The starting design is an antibody Fv set against a MoaD/ThiS family protein from Bacteroidota.

Target: MTITVLMFGRIAELTGAQRQTLHDIPDTNRLQQHVTQMYPDMANLTYSIAVNTVMIRENTALTDGDTIALMPPFSGG

Starting design: VH: QVQLQQPGAEVVKPGASVRLSCKASGYDFTQYFMNWVKQRPGQGLEWIGNILPGVSLINHNEKFKSKATLTADTSSSTAYMQLSSLTSDDSAVYYCARLDMDDGALDYWGQGTTLTVSS VL: DVQMTQSPASLSVSVGETVTITCRASENINGNLAWYQQKQGKSPQLLVYAASNLAAGVPSRFSGSGSGTQYSLKINSLQSEDFGSYYCQHSDQKSLTFGSGTKLEIK

Co-folded model of the target and the binder:
């Protein structure tokens, strides 16, 4: 099971990437845990998640071929 | 250097549709929301909607949801807005503007397209 | 949606005066507010982002302030090139709202 993660704004700066392919991540909570493990500074950053063009607010299951966007909170703090 | 290029003017008949374009250069087109803004003569700024071209995420001002259709062509770095069922109320200047997600602000603007709906 | 109430609608002032323009949000926007200047016949230009940060190239006589629901743009020692219209703006992940605008005219 493979997903594509797109990263925007300061998230792309922190991670050094605009795109990553990840394997065997079953939901968005696990995705967030994986991202924080890879990039510890992400733990201090609030960000929004879209799955396949839909903004999500709760833990969301992921399936093969899903595209996820990680976006910063539009300033403020 | 960031540039957003728009045609200067469009003249169309009532009841028709028009597609306005905004060609971006000097930055990664897929990394920023592209916004569309309406301004009638002597009036304020009114947000129509935006698109994040990298994922085709689209948001509308509810007022314009049935009027405006937003698309983007990543291969040409061009955003499009189609306005349908045109009336004289649609006569305005239409700007495209780039949103910096980190700043929450429209940091670069096109020069605007003046749309005239004339019978 | 967040509503933005901007005041005054217009001002007639002289060069050298200090002006303050205000924006009120219908709910707490946590400083996510920008200010734009639009000269007649031109595109708007960003002045201030995140309530108080000056955009690149903006003269230091401009300043933004505020928090919660109340925000202000201040222009100290007004110059002749500052006349035009001013707009506040708020955005989130799904929407963007402008204030109604303030027309700044030479007295």
């Amino acid at each position: 099971m493979t997903i594509t993660v797109l990263m925007f704004g300061r998230i792309a700066e922190l991670t050094g990437a605009q795109r990553q392919t990840l394997h065997d991540i079953p939901d968005t909570n696990r995705l967030q845990q994986h991202v924080t493990q890879m990039y510890p500074d992400m733990a201090n950053l609030t960000y929004s998640i879209a799955v396949n063009t839909v903004m999500i607010r709760e833990n969301t299951a992921l399936t093969d071929g899903d595209t996820i966007a990680l976006m910063p909170p539009f300033s403020g703090g | 250097q960031v540039q957003l290029q728009q045609p200067g003017a469009e003249v169309v008949k009532p009841g028709a549709s028009v597609r306005l374009s905004c060609k971006a250069s000097g930055y990664d087109f897929t990394q920023y929301f592209m916004n569309w803004v309406k301004q009638r003569p002597g009036q304020g700024l009114e947000w129509i909607g935006n698109i994040l071209p990298g994922v085709s995420l689209i948001n509308h001002n509810e007022k314009f949801k049935s009027k405006a259709t937003l698309t983007a062509d990543t291969s040409s770095s061009t955003a499009y807005m189609q306005l349908s069922s045109l009336t004289s109320d649609d006569s305005a200047v239409y700007y495209c503007a780039r949103l910096d997600m980190d700043d929450g602000a429209l940091d670069y603007w096109g020069q605007g397209t003046t749309l005239t709906v004339s019978s | 949606d967040v509503q933005m109430t901007q005041s005054p609608a217009s001002l007639s002032v002289s060069v050298g005066e200090t002006v303050t323009i205000t924006c009120r949000a219908s709910e707490n926007i946590n400083g996510n507010l920008a200010w734009y200047q639009q000269k007649q016949g031109k595109s708007p230009q960003l002045l201030v982002y995140a309530a108080s940060n000056l955009a690149a190239g903006v003269p230091s006589r401009f300043s933004g302030s505020g928090s919660g629901t109340q925000y202000s743009l201040k222009i100290n020692s007004l110059q002749s090139e500052d006349f035009g219209s001013y707009y506040c703006q708020h955005s989130d992940q799904k929407s963007l709202t402008f204030g109604s605008g303030t027309k700044l005219e030479i007295k």

Binder residues are marked HC (heavy chain) or LC (light chain) and numbered sequentially along each chain; unmarked residues are the target's. The HC loops cover a hydrophobic patch around Phe8, Met71 and Phe74, while the LC reaches Ser48, Met55 and Ser75. All structures and outcomes here are computed, not measured. Each step changes the parent, the best design so far.

Problem: HC Asp28, in CDR-H1, only grazes Gln18. What's the likely effect of HC Asp28Ser?

Solution: Likely no real change, so the parent stays. Serine also just brushes Gln18, suggesting that this edge position contributes little here.

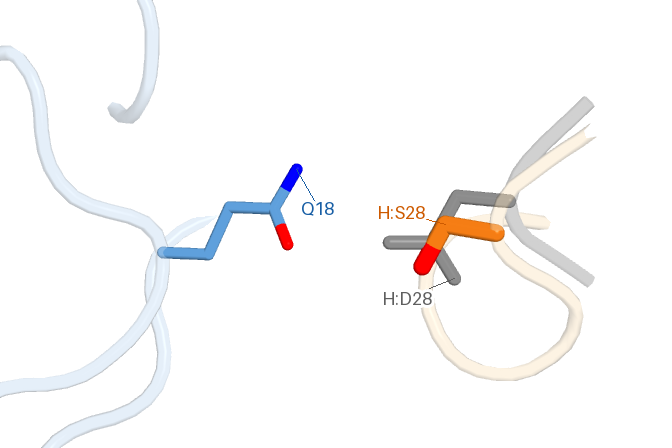
HC Asp28Ser beside Gln18, with the old side chain gray, the new one orange and target residues blue. Each close-up shows one of several predicted models, with close polar atoms joined by dashes; a bond that most other predictions lack is treated as absent in the text.

Problem: HC Leu57, in CDR-H2, packs against Thr53, Met55 and Met71. Would HC Leu57Met bind less well than the parent?

Solution: No, it is predicted to bind better, and becomes the parent. Methionine keeps those contacts and adds Ala50, probably because its longer, flexible chain reaches further over this largely nonpolar surface.

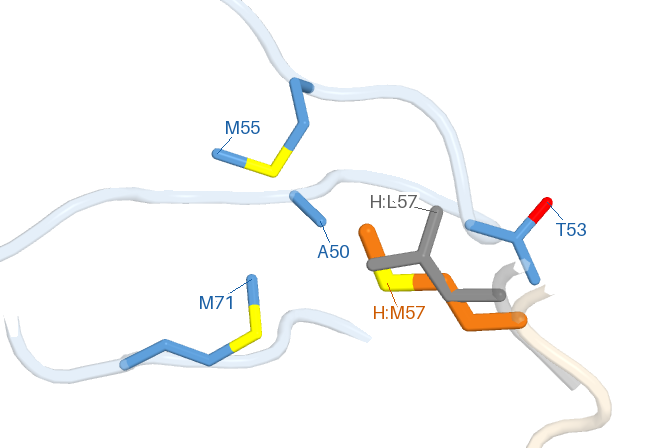
HC Leu57Met with Ala50, Thr53, Met55 and Met71.

Problem: HC Asp28 now hydrogen-bonds to Gln18, HC Thr30 grazes Phe8, LC Asn32 rests on Ser75 and LC Asp92 brushes Phe74. With HC Asp28Asn, HC Thr30Ile, LC Asn32Asp and LC Asp92Ser, does the binder hold on any differently?

Solution: Yes, its predicted hold weakens, and the parent stays. LC Asp32 gains hydrogen bonds to the Ser75 and Gly76 backbone, the other three contacts persist, and LC Gln93 leaves Met55. These shifts don't clearly explain the loss.

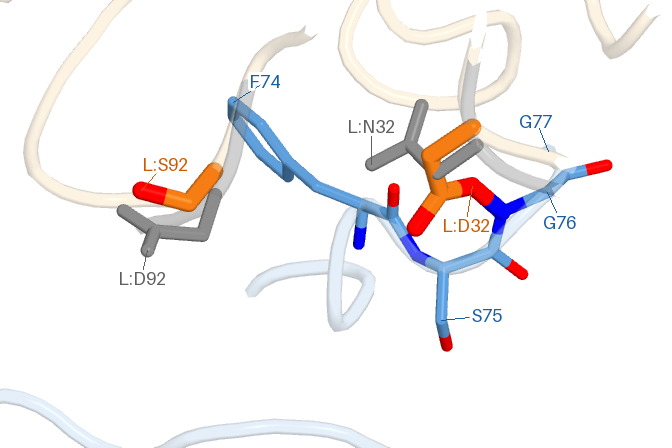
LC Asn32Asp and LC Asp92Ser near Phe74, Ser75, Gly76 and Gly77.

Problem: HC Phe33, in CDR-H1, lies against Phe74. Is HC Phe33Val predicted to strengthen or weaken binding?

Solution: Predicted to weaken it, so the change is dropped. Valine makes no steady target contact and is probably too short to replace the ring.

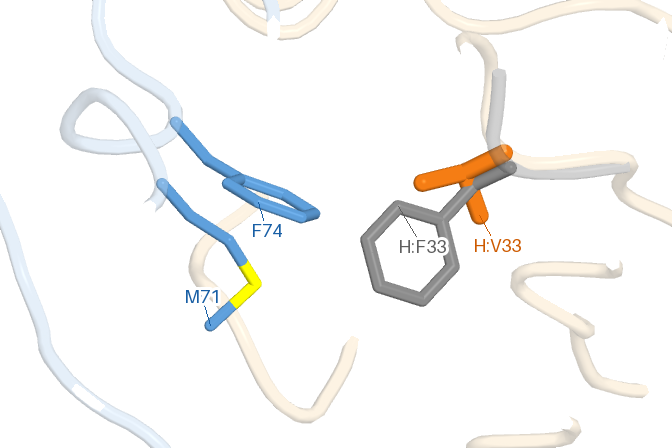
HC Phe33Val with Met71 and Phe74.

Problem: HC Met57 covers Ala50, Thr53, Met55 and Met71, while HC Gly104 skims Phe74. What happens with HC Met57Lys and HC Gly104Ile?

Solution: Predicted binding deteriorates sharply, and both are discarded. The binder has no reliable modelled placement. A charge on a nonpolar patch or new bulk in CDR-H3 could be responsible.

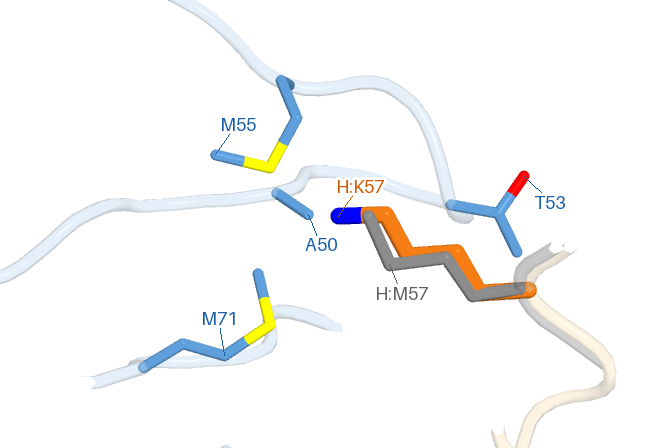
HC Met57Lys, laid onto the parent's pose, with Ala50, Thr53, Met55 and Met71.

Problem: HC Val55 lightly touches Leu6, Thr53 and Thr67, and LC Lys94, in CDR-L3, has no steady contact. Do HC Val55Ile and LC Lys94Glu help, hurt or do neither?

Solution: They help predicted binding, and both carry forward. LC Glu94 packs against Met55 and forms a salt bridge with Arg57, which lysine would repel. HC Ile55 adds only a faint touch on Ala69, so the charge reversal is the likelier, though unisolated, cause.

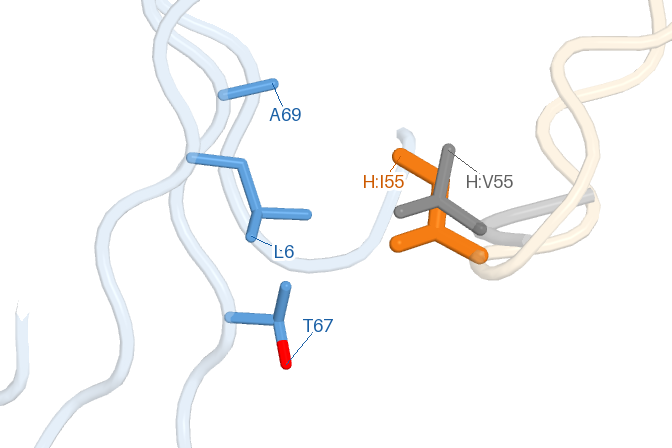
HC Val55Ile with Leu6, Thr67 and Ala69.

Problem: HC Gln31 meets Phe8 and Gln18, HC Ile55 and HC Ser56 skim Thr53, and HC Met101 sits among Phe8, Met71, Pro72 and Phe74. What's the likely effect of HC Gln31Ile, HC Ile55Lys, HC Ser56Thr and HC Met101Phe?

Solution: Likely a large loss in binding, so the parent stays. No dependable pose emerges. A rigid ring may fit the central patch poorly, but any of the four could contribute.

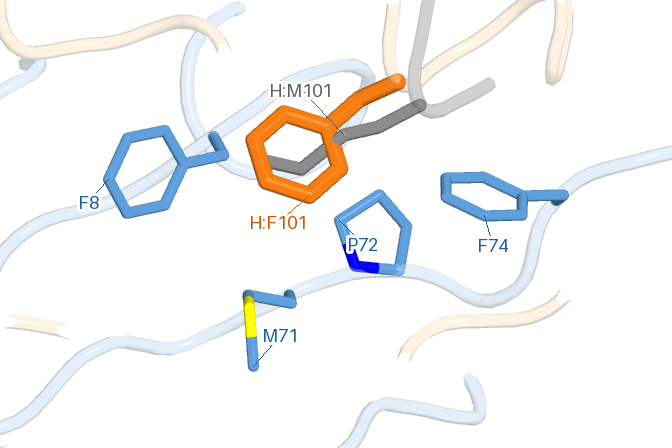
HC Met101Phe with Phe8, Met71, Pro72 and Phe74.

Problem: HC Ile55 skims Leu6 and its neighbors, HC Met57 covers Thr53, Met55 and Met71, and LC Ser91 and LC Asp92 graze Phe74. Would a variant with HC Ile55Val, HC Met57Asn, LC Ser91Lys and LC Asp92Arg bind less well?

Solution: Yes, far less well by prediction, and it is discarded. Its position on the target is uncertain. Polar and positive groups plausibly suit these hydrophobic surroundings badly.

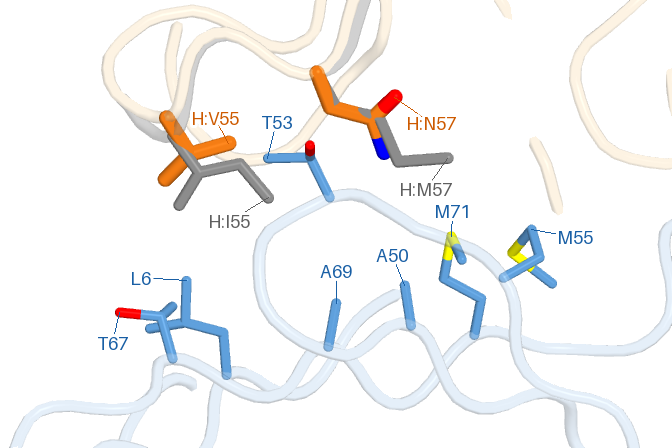
HC Met57Asn and HC Ile55Val, laid onto the parent's pose, with Leu6, Ala50, Thr53, Met55, Thr67, Ala69 and Met71.

Problem: HC Met101, in CDR-H3, touches Phe8, Met71, Pro72 and Phe74, which LC Ser91 just brushes. Do HC Met101Phe and LC Ser91His alter the binder's hold?

Solution: Yes, the modelled hold loosens, and neither is kept. LC His91 packs against Phe74, but HC Phe101 loses that contact and LC Gln93 leaves Met71. Flexible methionine may fit this uneven surface better, though the changes aren't separated.

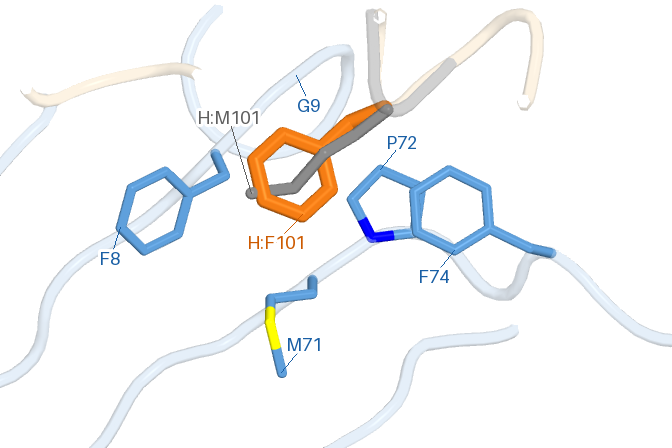
HC Met101Phe with Phe8, Gly9, Met71, Pro72 and Phe74.

Problem: HC Phe33 meets Met71 and Phe74, HC Leu99 meets Phe74, HC Asp102 rests on Gly9 and hydrogen-bonds to the Arg10 backbone, and HC Asp103 has no steady partner. Are HC Phe33Tyr, HC Leu99Phe, HC Asp102Gly and HC Asp103Glu predicted to strengthen or weaken binding?

Solution: Predicted to weaken it greatly, so the parent stays. Both new rings touch Phe74, but HC Tyr33 misses Met71, HC Gly102 loses its contacts, and the binder shifts. Removing the anchor at Arg10 may contribute.

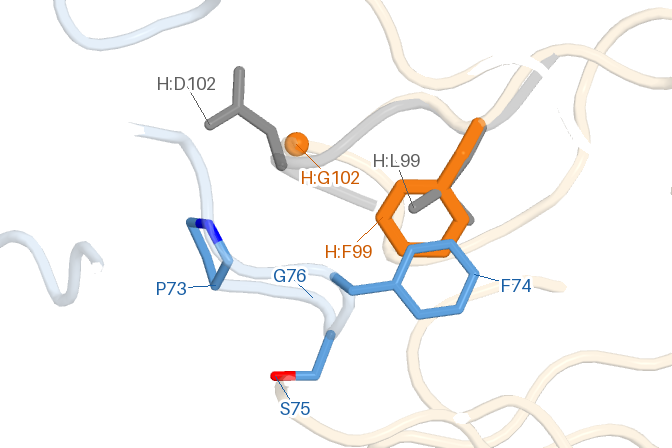
HC Asp102Gly and HC Leu99Phe near Pro73, Phe74, Ser75 and Gly76, with the parent laid onto the variant's pose.

Problem: HC Gln31 touches Phe8 and Gln18, HC Met57 and HC Met101 flank Met71, and LC Asn32 hydrogen-bonds to the Phe74 backbone. What happens with HC Gln31Val, HC Met57Val, HC Met101Tyr and LC Asn32Tyr?

Solution: Predicted binding falls steeply, and all four are dropped. The model finds no convincing arrangement, perhaps because both pliable methionines give way to stiffer shapes.

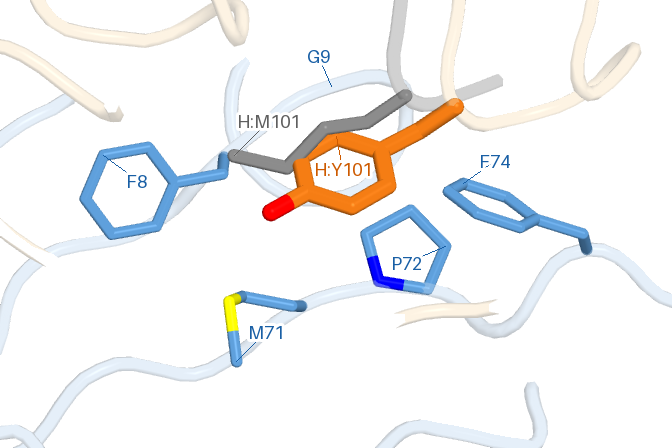
HC Met101Tyr with Phe8, Gly9, Met71, Pro72 and Phe74.

Problem: LC Asn32, LC Ser91 and LC Asp92 border Phe74. LC Gln93 touches Met55, Met71 and Phe74, and hydrogen-bonds to Ser48 and the Pro72 backbone. Do LC Asn32Asp, LC Ser91Phe, LC Asp92Thr and LC Gln93Tyr help, hurt or do neither?

Solution: They help in the prediction, making a new parent. LC Phe91 packs against Phe74, while LC Tyr93 keeps glutamine's packing and Pro72 bond, losing the Ser48 bond. LC Asp32 and LC Gly31 hydrogen-bond to Ser75, and LC Thr92 remains peripheral. Aromatic packing plus polar pairing probably explains the gain, but LC Asn32Asp also appeared in a losing set, so credit stays with the group.

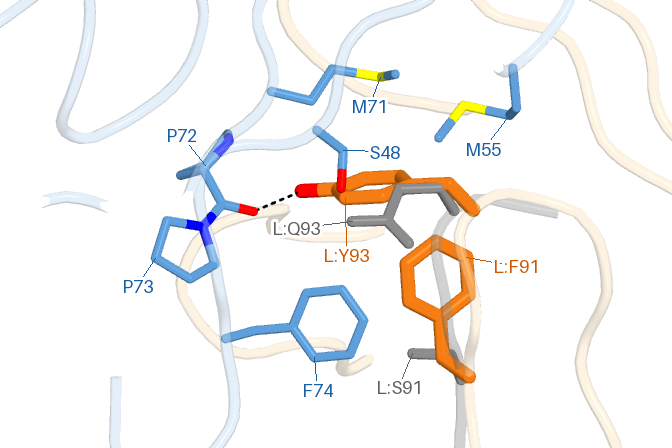
LC Gln93Tyr and LC Ser91Phe with Ser48, Met55, Met71, Pro72, Pro73 and Phe74.

Problem: HC Ile55 skims Leu6, HC Met57 covers Ala50, Thr53 and Met55, LC Tyr93 spans Ser48, Met55, Met71 and Phe74, and LC Glu94 pairs with Arg57. What's the likely effect of HC Ile55Val, HC Met57Leu, LC Tyr93Gln and LC Glu94Lys?

Solution: Likely a large loss, so these reversions are rejected. The salt bridge disappears, HC Leu57 misses Ala50 and Thr53, and LC Gln93 misses both target methionines. Together these losses probably outweigh HC Val55's closer contact with Leu6.

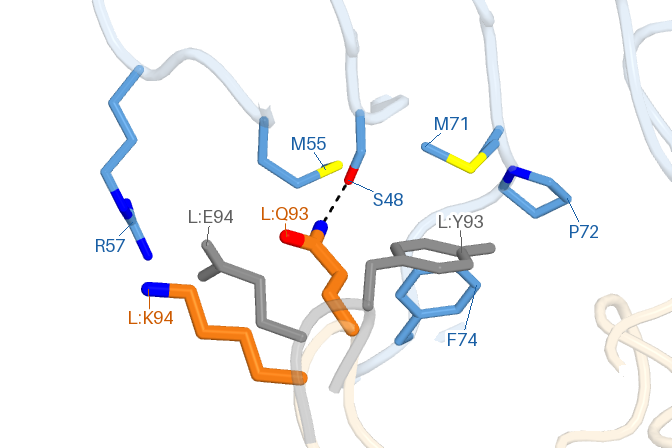
LC Tyr93Gln and LC Glu94Lys with Ser48, Met55, Arg57, Met71, Pro72 and Phe74.

Problem: HC Thr30 grazes Phe8, HC Leu52 packs against it, and LC Phe91 and LC Tyr93 flank Phe74. Would a variant with HC Thr30Ile, HC Leu52Phe, LC Phe91Arg and LC Tyr93Leu bind less well?

Solution: Yes, it is expected to bind far less well, and the parent stays. HC Phe52 adds Met71, but LC Leu93 loses Ser48, Met71 and the Pro72 hydrogen bond, and LC Arg91 brings charge against Phe74. Losing both LC rings plausibly matters.

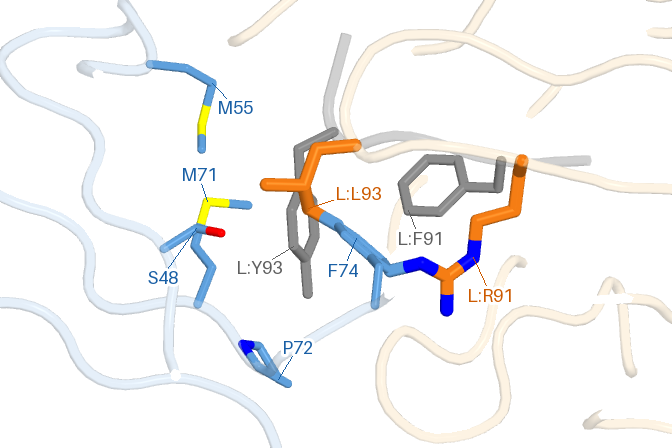
LC Tyr93Leu and LC Phe91Arg with Ser48, Met55, Met71, Pro72 and Phe74.

Problem: HC Asp102, though near the like-charged Glu13, now holds Arg10 through hydrogen bonds and a salt bridge. HC Gly104 skims Phe74. Do HC Asp102Leu and HC Gly104Arg alter the binder's hold?

Solution: Yes, the computed hold is much weaker, and neither is kept. HC Leu102 touches only Pro72. HC Arg104 reaches Phe74 and the Pro73 backbone, which apparently cannot make up for losing Arg10.

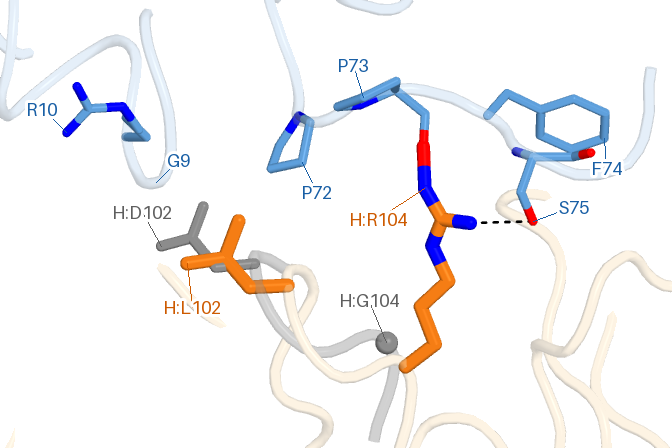
HC Asp102Leu and HC Gly104Arg with Gly9, Arg10, Pro72, Pro73, Phe74 and Ser75.

The best design carries HC Val55Ile and Leu57Met, plus LC Asn32Asp, Ser91Phe, Asp92Thr, Gln93Tyr and Lys94Glu. It is predicted to bind far better than the start, with a confidently modelled interface.

Final design: VH: QVQLQQPGAEVVKPGASVRLSCKASGYDFTQYFMNWVKQRPGQGLEWIGNILPGISMINHNEKFKSKATLTADTSSSTAYMQLSSLTSDDSAVYYCARLDMDDGALDYWGQGTTLTVSS VL: DVQMTQSPASLSVSVGETVTITCRASENINGDLAWYQQKQGKSPQLLVYAASNLAAGVPSRFSGSGSGTQYSLKINSLQSEDFGSYYCQHFTYESLTFGSGTKLEIK

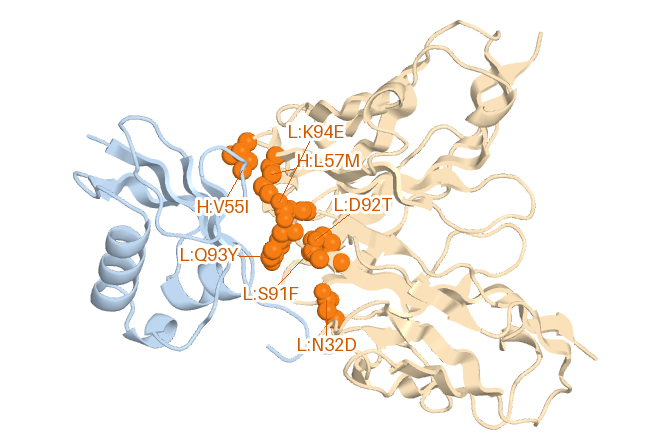
The whole final complex, with the target pale blue, the binder pale orange and side chains that differ from the start as orange spheres.

The predictions favor hydrophobic coverage of Phe8, Met55, Met71 and Phe74, ringed by polar partners. Single changes support methionine over leucine at HC 57 and phenylalanine over valine at HC 33. Grouped changes suggest keeping flexible HC Met101, aromatic LC Phe91 and LC Tyr93, and acidic HC Asp102 and LC Glu94 opposite Arg10 and Arg57, with LC Asp32 bonding to Ser75. They argue against positive charges on the hydrophobic patch, rings at HC 101, short or polar residues at HC 57, and giving up either salt bridge.